# Tuning a nanobody against elongation factor 1-beta

The target is archaeal elongation factor 1-beta.

Target sequence, possibly a single domain: MGEVGVRYKIMCDPDSDVSADNIAASINDMTSEVGVVHTVETKPLAFGLMFVEAFCVIEEGDGTVDAFEDAIRAIDGVGEIQVIEIGRLM

Starting nanobody, numbered sequentially rather than by an antibody scheme: EVQLVESGGGLVQPGGSLRLSCAASGFTVSSSLMSWVRQAPGKGLEWIGRIIKSGNTRYNPSLKSLVTISRDNSKNTLYLQMNSLRAEDTATYYCARYDIWGPDFGDIWGQGTTVTVSS

Predicted structure:
């Protein structure tokens, strides 16, 4: 029995008016059967643009990381998602 | 300097209860990913559970009904409540902080506190 830590870089959808701060709030309030959000921050990208960085704790299992990422993608305004770092927690 | 100091261990009878403390310095418990782990004599490490910034907890399923993790933010202290103790719960109990921003995901551990469950 274990958990996986994942650090995500989450871009705003360029076709959406939803701000990085609103996305961060939605991620902070997110519920999932397979994982939880530990921390979330908005960070500067370039030219006034912002992105969201989140560290999440996800159950180790078949498809759990994919399911958690799908939940993030479903949030209004979420664009590209990158996994910056992933590792098993003890 | 980051430090974790466990306390509250000792001798307890089977069926008894005990609350362990983990006093932290050099960082804030309430904003950290914290866990409890134990090691019985001659055995490997066994994960007990963890608490995240929001206060959400998750426990080892085999221990879930027997343990509760809590914290007191005013004292910067993490707790482990253990109930219905059995001889197999005899172990050294450690608290740990996962360093989510460190380059190697390294944990900082305390020295441990020993619990002995015996008649």
């Amino acid at each position: 029995m274990g958990e996986v830590g994942v650090r995500y870089k989450i871009m705003c959808d360029p076709d959406s008016d939803v701000s990085a701060d609103n996305i961060a709030a939605s991620i902070n309030d997110m519920t999932s059967e397979v994982g939880v959000v530990h921390t979330v921050e908005t960070k500067p990208l370039a030219f006034g643009l912002m992105f969201v960085e989140a560290f999440c704790v996800i159950e180790e299992g078949d498809g759990t990381v994919d399911a958690f990422e799908d939940a993030i993608r479903a949030i209004d305004g979420v664009g590209e998602i990158q996994v910056i770092e992933i590792g098993r927690l003890m | 300097e980051v430090q974790l100091v466990e306390s509250g261990g000792g001798l307890v009878q089977p069926g008894g209860s005990l609350r362990l403390s983990c006093a932290a310095s050099g960082f804030t418990v309430s904003s950290s990913l914290m866990s409890w782990v134990r090691q019985a004599p001659g055995k490997g490490l066994e994960w007990i559970g963890r608490i995240i910034k929001s206060g959400n907890t998750r426990y080892n399923p085999s221990l879930k009904s027997l343990v509760t993790i809590s914290r007191d933010n005013s004292k910067n202290t993490l707790y482990l409540q253990m109930n219905s103790l059995r001889a197999e719960d005899t172990a050294t109990y450690y608290c740990a902080r996962y360093d989510i921003w460190g380059p190697d995901f390294g944990d900082i551990w305390g020295q441990g506190t020993t619990v002995t469950v015996s008649s």

Every structure and binding effect here comes from computation, not experiment.

## 1. K53N

Q: What happens when K53N replaces a lysine in the binder's CDR2 loop?

A: Predicted binding is stronger, and this mutant becomes the parent sequence. Lysine bonds to target H38 only through its own backbone. Asparagine keeps that hydrogen bond, adds others to the histidine's backbone and side chain, and rests against it. The short, neutral amide probably suits this spot better.

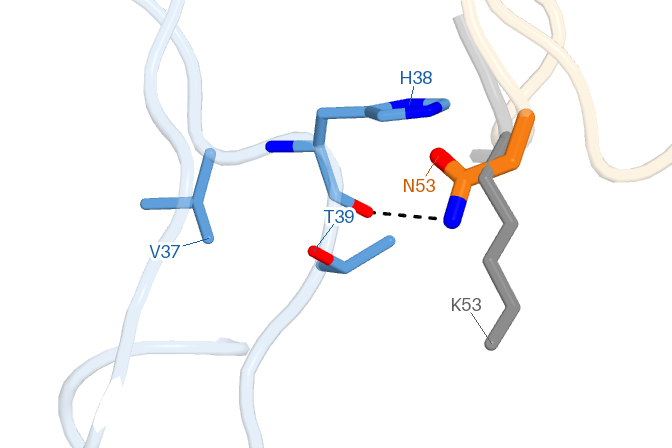
K53N beside target V37, H38 and T39, with the old side chain gray, the new one orange and target residues blue. Dashes in these pictures mark polar contacts in a single prediction; the text goes by what most predictions agree on, which may be fewer bonds.

## 2. N53S+W101Y+D104P

Q: How does N53S+W101Y+D104P, spanning CDR2 and CDR3, fare?

A: The modelled interface deteriorates sharply. In the parent sequence, N53 bonds to target H38, W101 lies against target R7 and E53, and D104's backbone bonds to target E85. The mutant cannot be placed reliably, so which contacts fail is unknown.

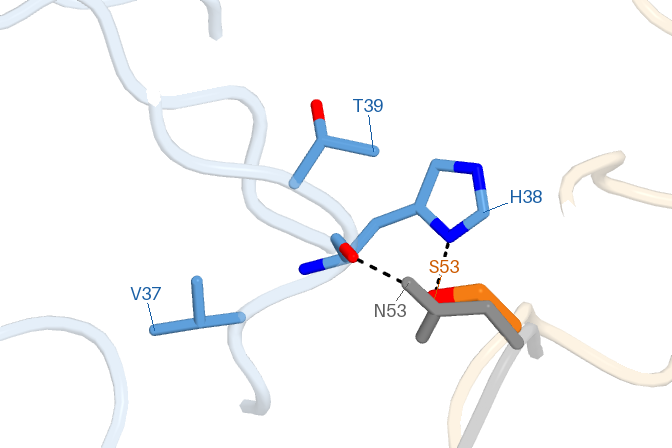
N53S with target V37, H38 and T39.

## 3. N56M+G102N+F105Q

Q: What does N56M+G102N+F105Q do to the same loops?

A: It is predicted to be very harmful, with no dependable binding geometry. Binder N56 and G102 only graze the target, whereas F105 nestles against target G5, F55, E85, I86, G87 and L89. Trading that ring for a polar amide is the likeliest cause, though it is not isolated here.

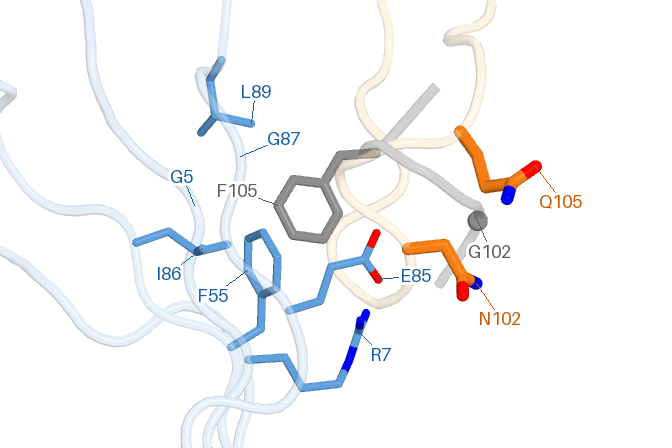
F105Q and G102N, overlaid on the parent's pose, with target G5, R7, F55, E85 and L89.

## 4. F105Y

Q: What about F105Y alone, which keeps the CDR3 ring?

A: Predicted binding is far weaker, and no trustworthy placement emerges. Tyrosine adds only a hydroxyl, so the largely nonpolar patch around target G5, F55 and L89 may lack the room or a bonding partner for it.

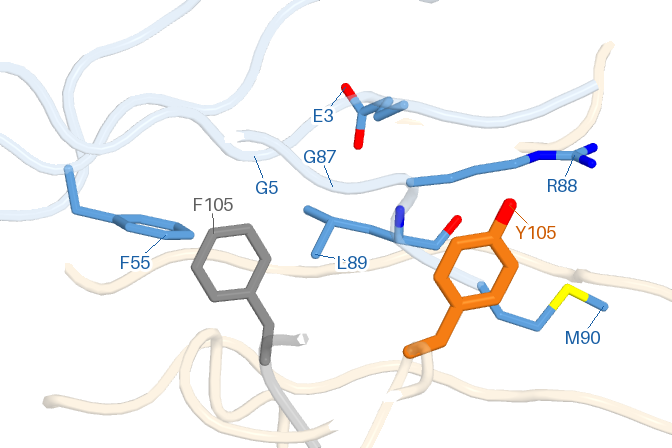
F105Y, overlaid on the parent's pose, near target G5, F55, G87 and L89.

## 5. S31T

Q: Does S31T, an extra methyl in CDR1, matter?

A: It scores about level with the parent sequence, which stays. Either residue merely brushes target H38. Binder L33 gains contact with target F55, to no evident benefit.

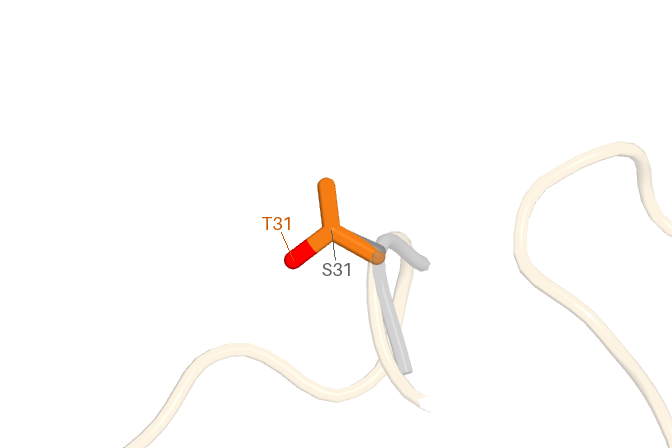
S31T, with no target residue near enough to draw.

## 6. S32L+R58M+D104Y

Q: What follows from S32L+R58M+D104Y, one swap in each CDR?

A: The mutant scores far below the parent sequence, and its position on the target is uncertain. Methionine cannot reproduce binder R58's salt bridge to target E3, a plausible cost. But S32, near target H38, and D104, bonded to target E85, also give way to bulkier residues, so blame cannot be assigned.

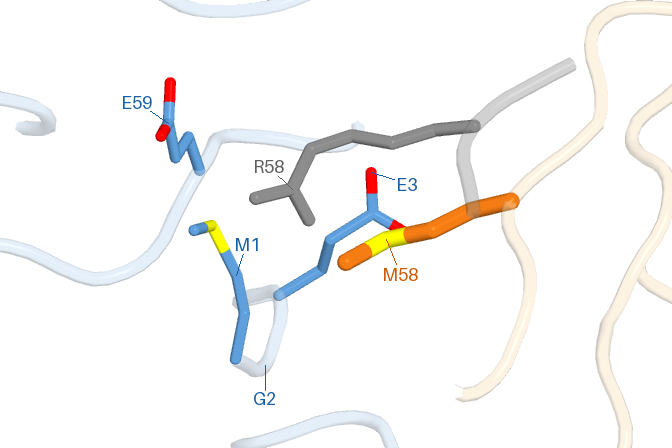
R58M with target M1, G2, E3 and E59.

## 7. I100V+W101Y+D104P

Q: How does CDR3 respond to I100V+W101Y+D104P?

A: The modelled interface deteriorates. Valine preserves isoleucine's backbone bond to target R7 and contact with F55. Tyrosine, however, only skims target R7 and E85, where tryptophan pressed against R7 and E53, and proline drops the bond to E85. Contacts with target V57, E3 and M90 also disappear, suggesting a generally looser fit.

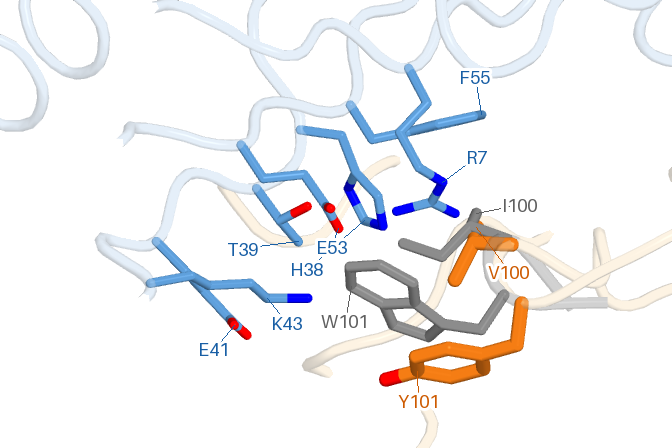
I100V and W101Y near target R7, H38, E53 and F55.

## 8. T57K+I100V+D107E

Q: And valine in different company, as T57K+I100V+D107E?

A: Predicted binding is stronger, and all three swaps carry forward. V100 touches target H38 as well as F55, while the backbone bond to target R7 passes to binder W101. Binder L33 gains target F55, and binder S35 bonds to the backbone of target M90. Binder positions 57 (CDR2) and 107 (CDR3) make no lasting target contact before or after, and no single swap can be credited.

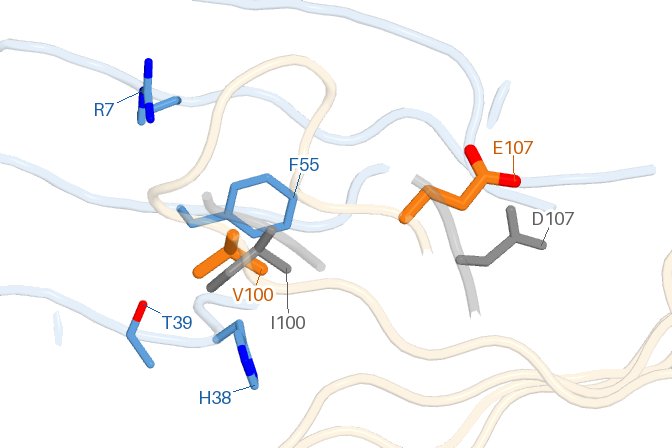
I100V and D107E with target R7, H38, T39 and F55.

## 9. S31T+D104P+G106T

Q: What comes of S31T+D104P+G106T, in CDR1 and CDR3?

A: The modelled interface improves, giving a new parent sequence. Proline removes a negative charge beside target E85, which may relieve repulsion, although mutant 7 shows this is no guarantee. The backbone bond to E85 shifts from binder position 104 to F105. Binder W101 loses its hold on target R7 as V100 regains its bond there. Binder T31 still just grazes target H38, and position 106 remains without steady contact.

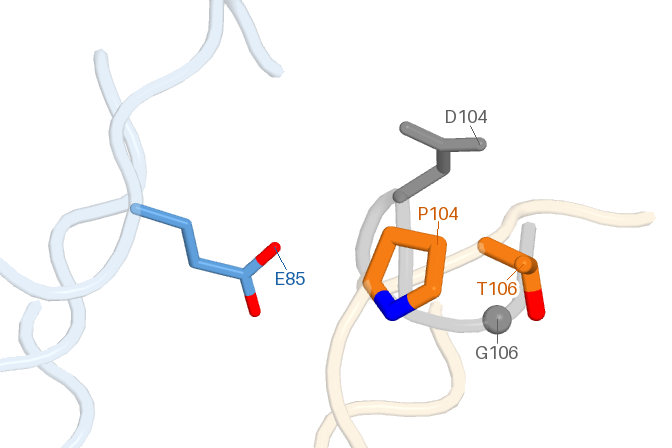
D104P and G106T with target E85.

## 10. I52P

Q: What does a proline do in CDR2, as I52P?

A: Predicted binding is much weaker. Isoleucine covers target V36 and H38, while proline reaches only H38. Neighboring binder N53 loses a hydrogen bond to that histidine, and binder R50 and R58 change partners. Proline's constrained backbone may reshape the loop.

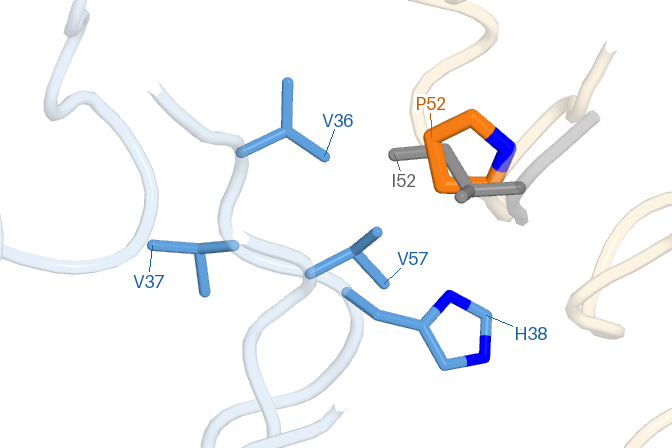
I52P with target V36, V37, H38 and V57.

## 11. N53K+V100I+F105L

Q: Where does N53K+V100I+F105L, two reversions and a CDR3 leucine, land?

A: It scores well below the parent sequence. Lysine keeps only its backbone bond to target H38, and isoleucine no longer touches that residue. Leucine still bonds to target E85 but retains only G87 from the ring's broad footprint. A new contact between binder P61 and target M1 apparently cannot compensate.

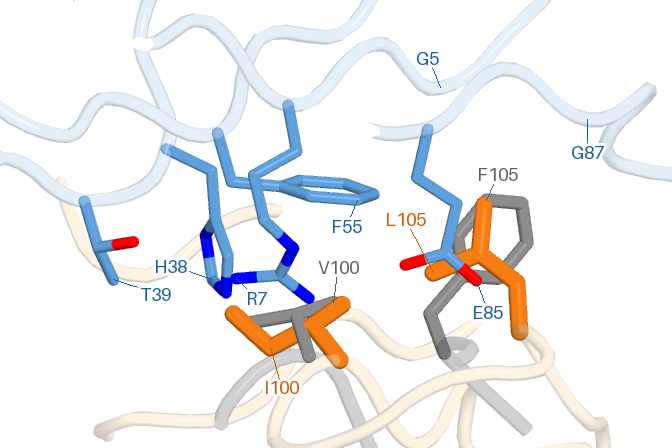
F105L and V100I near target R7, H38, F55, E85 and G87.

## 12. F105L

Q: What does F105L do by itself?

A: This swap is predicted to be very harmful. The backbone bond to target E85 survives, as does contact with F55 and L89, but packing against target G5, E85 and G87 is gone. Being hydrophobic seems insufficient: a flat ring probably lies better over strand glycines, which have no side chains.

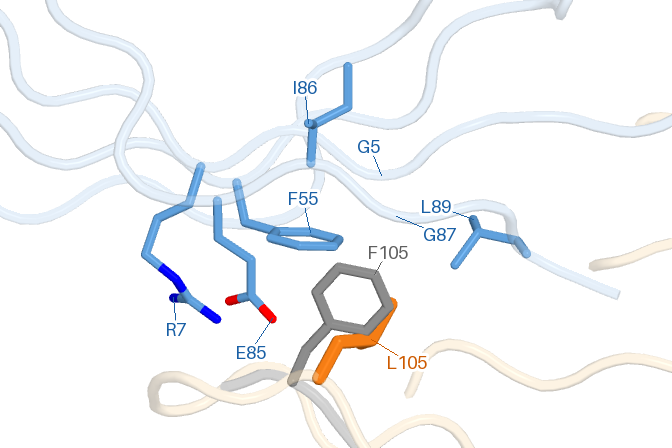
F105L near target G5, F55, E85, G87 and L89.

## 13. S32M+N53Y+F105W

Q: How do larger side chains in every CDR, S32M+N53Y+F105W, perform?

A: The modelled interface deteriorates greatly. Methionine, like serine, hardly reaches target H38, and tyrosine lacks asparagine's extra hydrogen bonds there. Tryptophan keeps most of phenylalanine's contacts but misses target G5, and binder L33 loses target V57. The bigger ring may fit poorly, though the swaps cannot be separated.

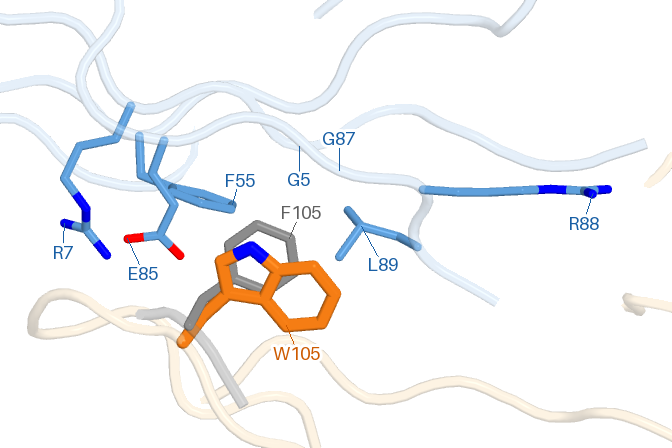
F105W near target G5, F55, E85, G87 and L89.

## 14. Y98W

Q: What if Y98W enlarges a different CDR3 ring?

A: It is predicted to be harmless but offers no clear gain, so Y98 stays. Either ring leans on target L89, suggesting some freedom in size. Binder F105 additionally reaches target I86.

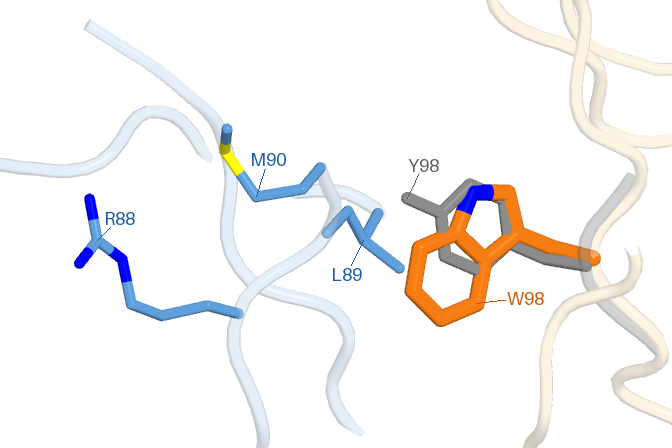
Y98W with target R88, L89 and M90.

## 15. S32P+N53D+V100M

Q: What is the effect of S32P+N53D+V100M, again across all three loops?

A: Predicted binding is far weaker. Methionine adds contact with target L89, and position 32 stays marginal, but aspartate loses asparagine's hydrogen bonds to target H38. Binder L33 and I52 also let go of target H38 and V36, respectively. Loosening around the histidine may explain the drop.

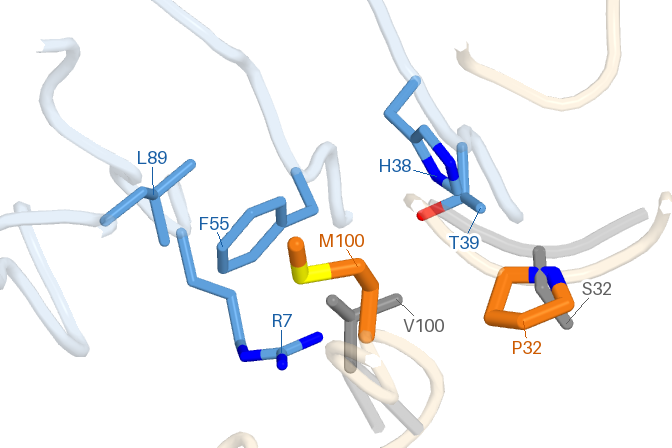
V100M and S32P near target R7, H38, F55 and L89.

## 16. N53E+N56F+G102Q

Q: How does N53E+N56F+G102Q, in CDR2 and CDR3, compare?

A: Predicted binding is about unchanged, and the parent sequence stays. Glutamate keeps only the backbone bond to target H38, and binder V100 loses that histidine. Binder positions 56 and 102 still just brush target V36 and R7, respectively. The contacts do not explain why these losses are tolerated.

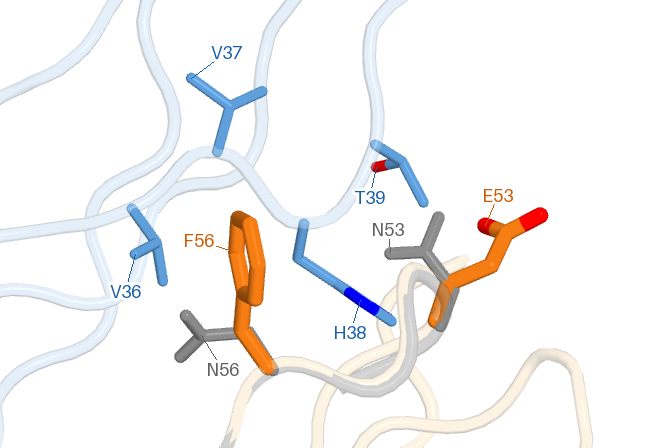
N53E and N56F with target V36, V37, H38 and T39.

## The resulting design

Mutant 9 is the best overall, carrying S31T+K53N+T57K+I100V+D104P+G106T+D107E. It scores far above the starting nanobody, and its interface is predicted with moderate confidence.

Final sequence: EVQLVESGGGLVQPGGSLRLSCAASGFTVSTSLMSWVRQAPGKGLEWIGRIINSGNKRYNPSLKSLVTISRDNSKNTLYLQMNSLRAEDTATYYCARYDVWGPPFTEIWGQGTTVTVSS

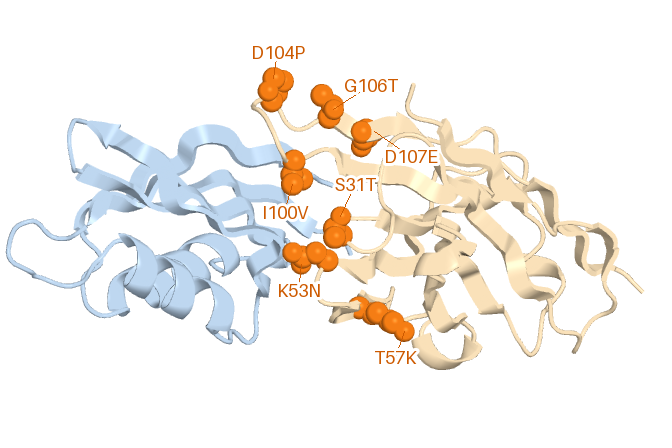
The final complex, with the target pale blue, the binder pale orange and side chains that differ from the start as orange spheres.

## What this target wants

The predictions most clearly favor phenylalanine at binder position 105, lying across target G5, F55, E85, G87 and L89. Tyrosine or leucine alone is very costly, and combinations containing glutamine or tryptophan also fare badly.

Around target H38, they favor hydrophobic binder L33 and I52 beside a hydrogen-bonding asparagine at 53. Proline at 52 is best avoided. Most combinations replacing N53 score far lower, although the one with glutamate shows that its extra bonds are not indispensable.

Elsewhere, the favored design has a compact hydrophobic residue at 100 against target F55, an aromatic at 98 against target L89, and arginines at 50 and 58 facing acidic target E3 and E59. Its framework residues L45 and W109 meet target M90. The arginines and framework contacts are not tested individually. Removing the acid at binder position 104 may help, but proline there, like valine at 100, appears in both better and worse mutants, so the predictions support these swaps only in the right company.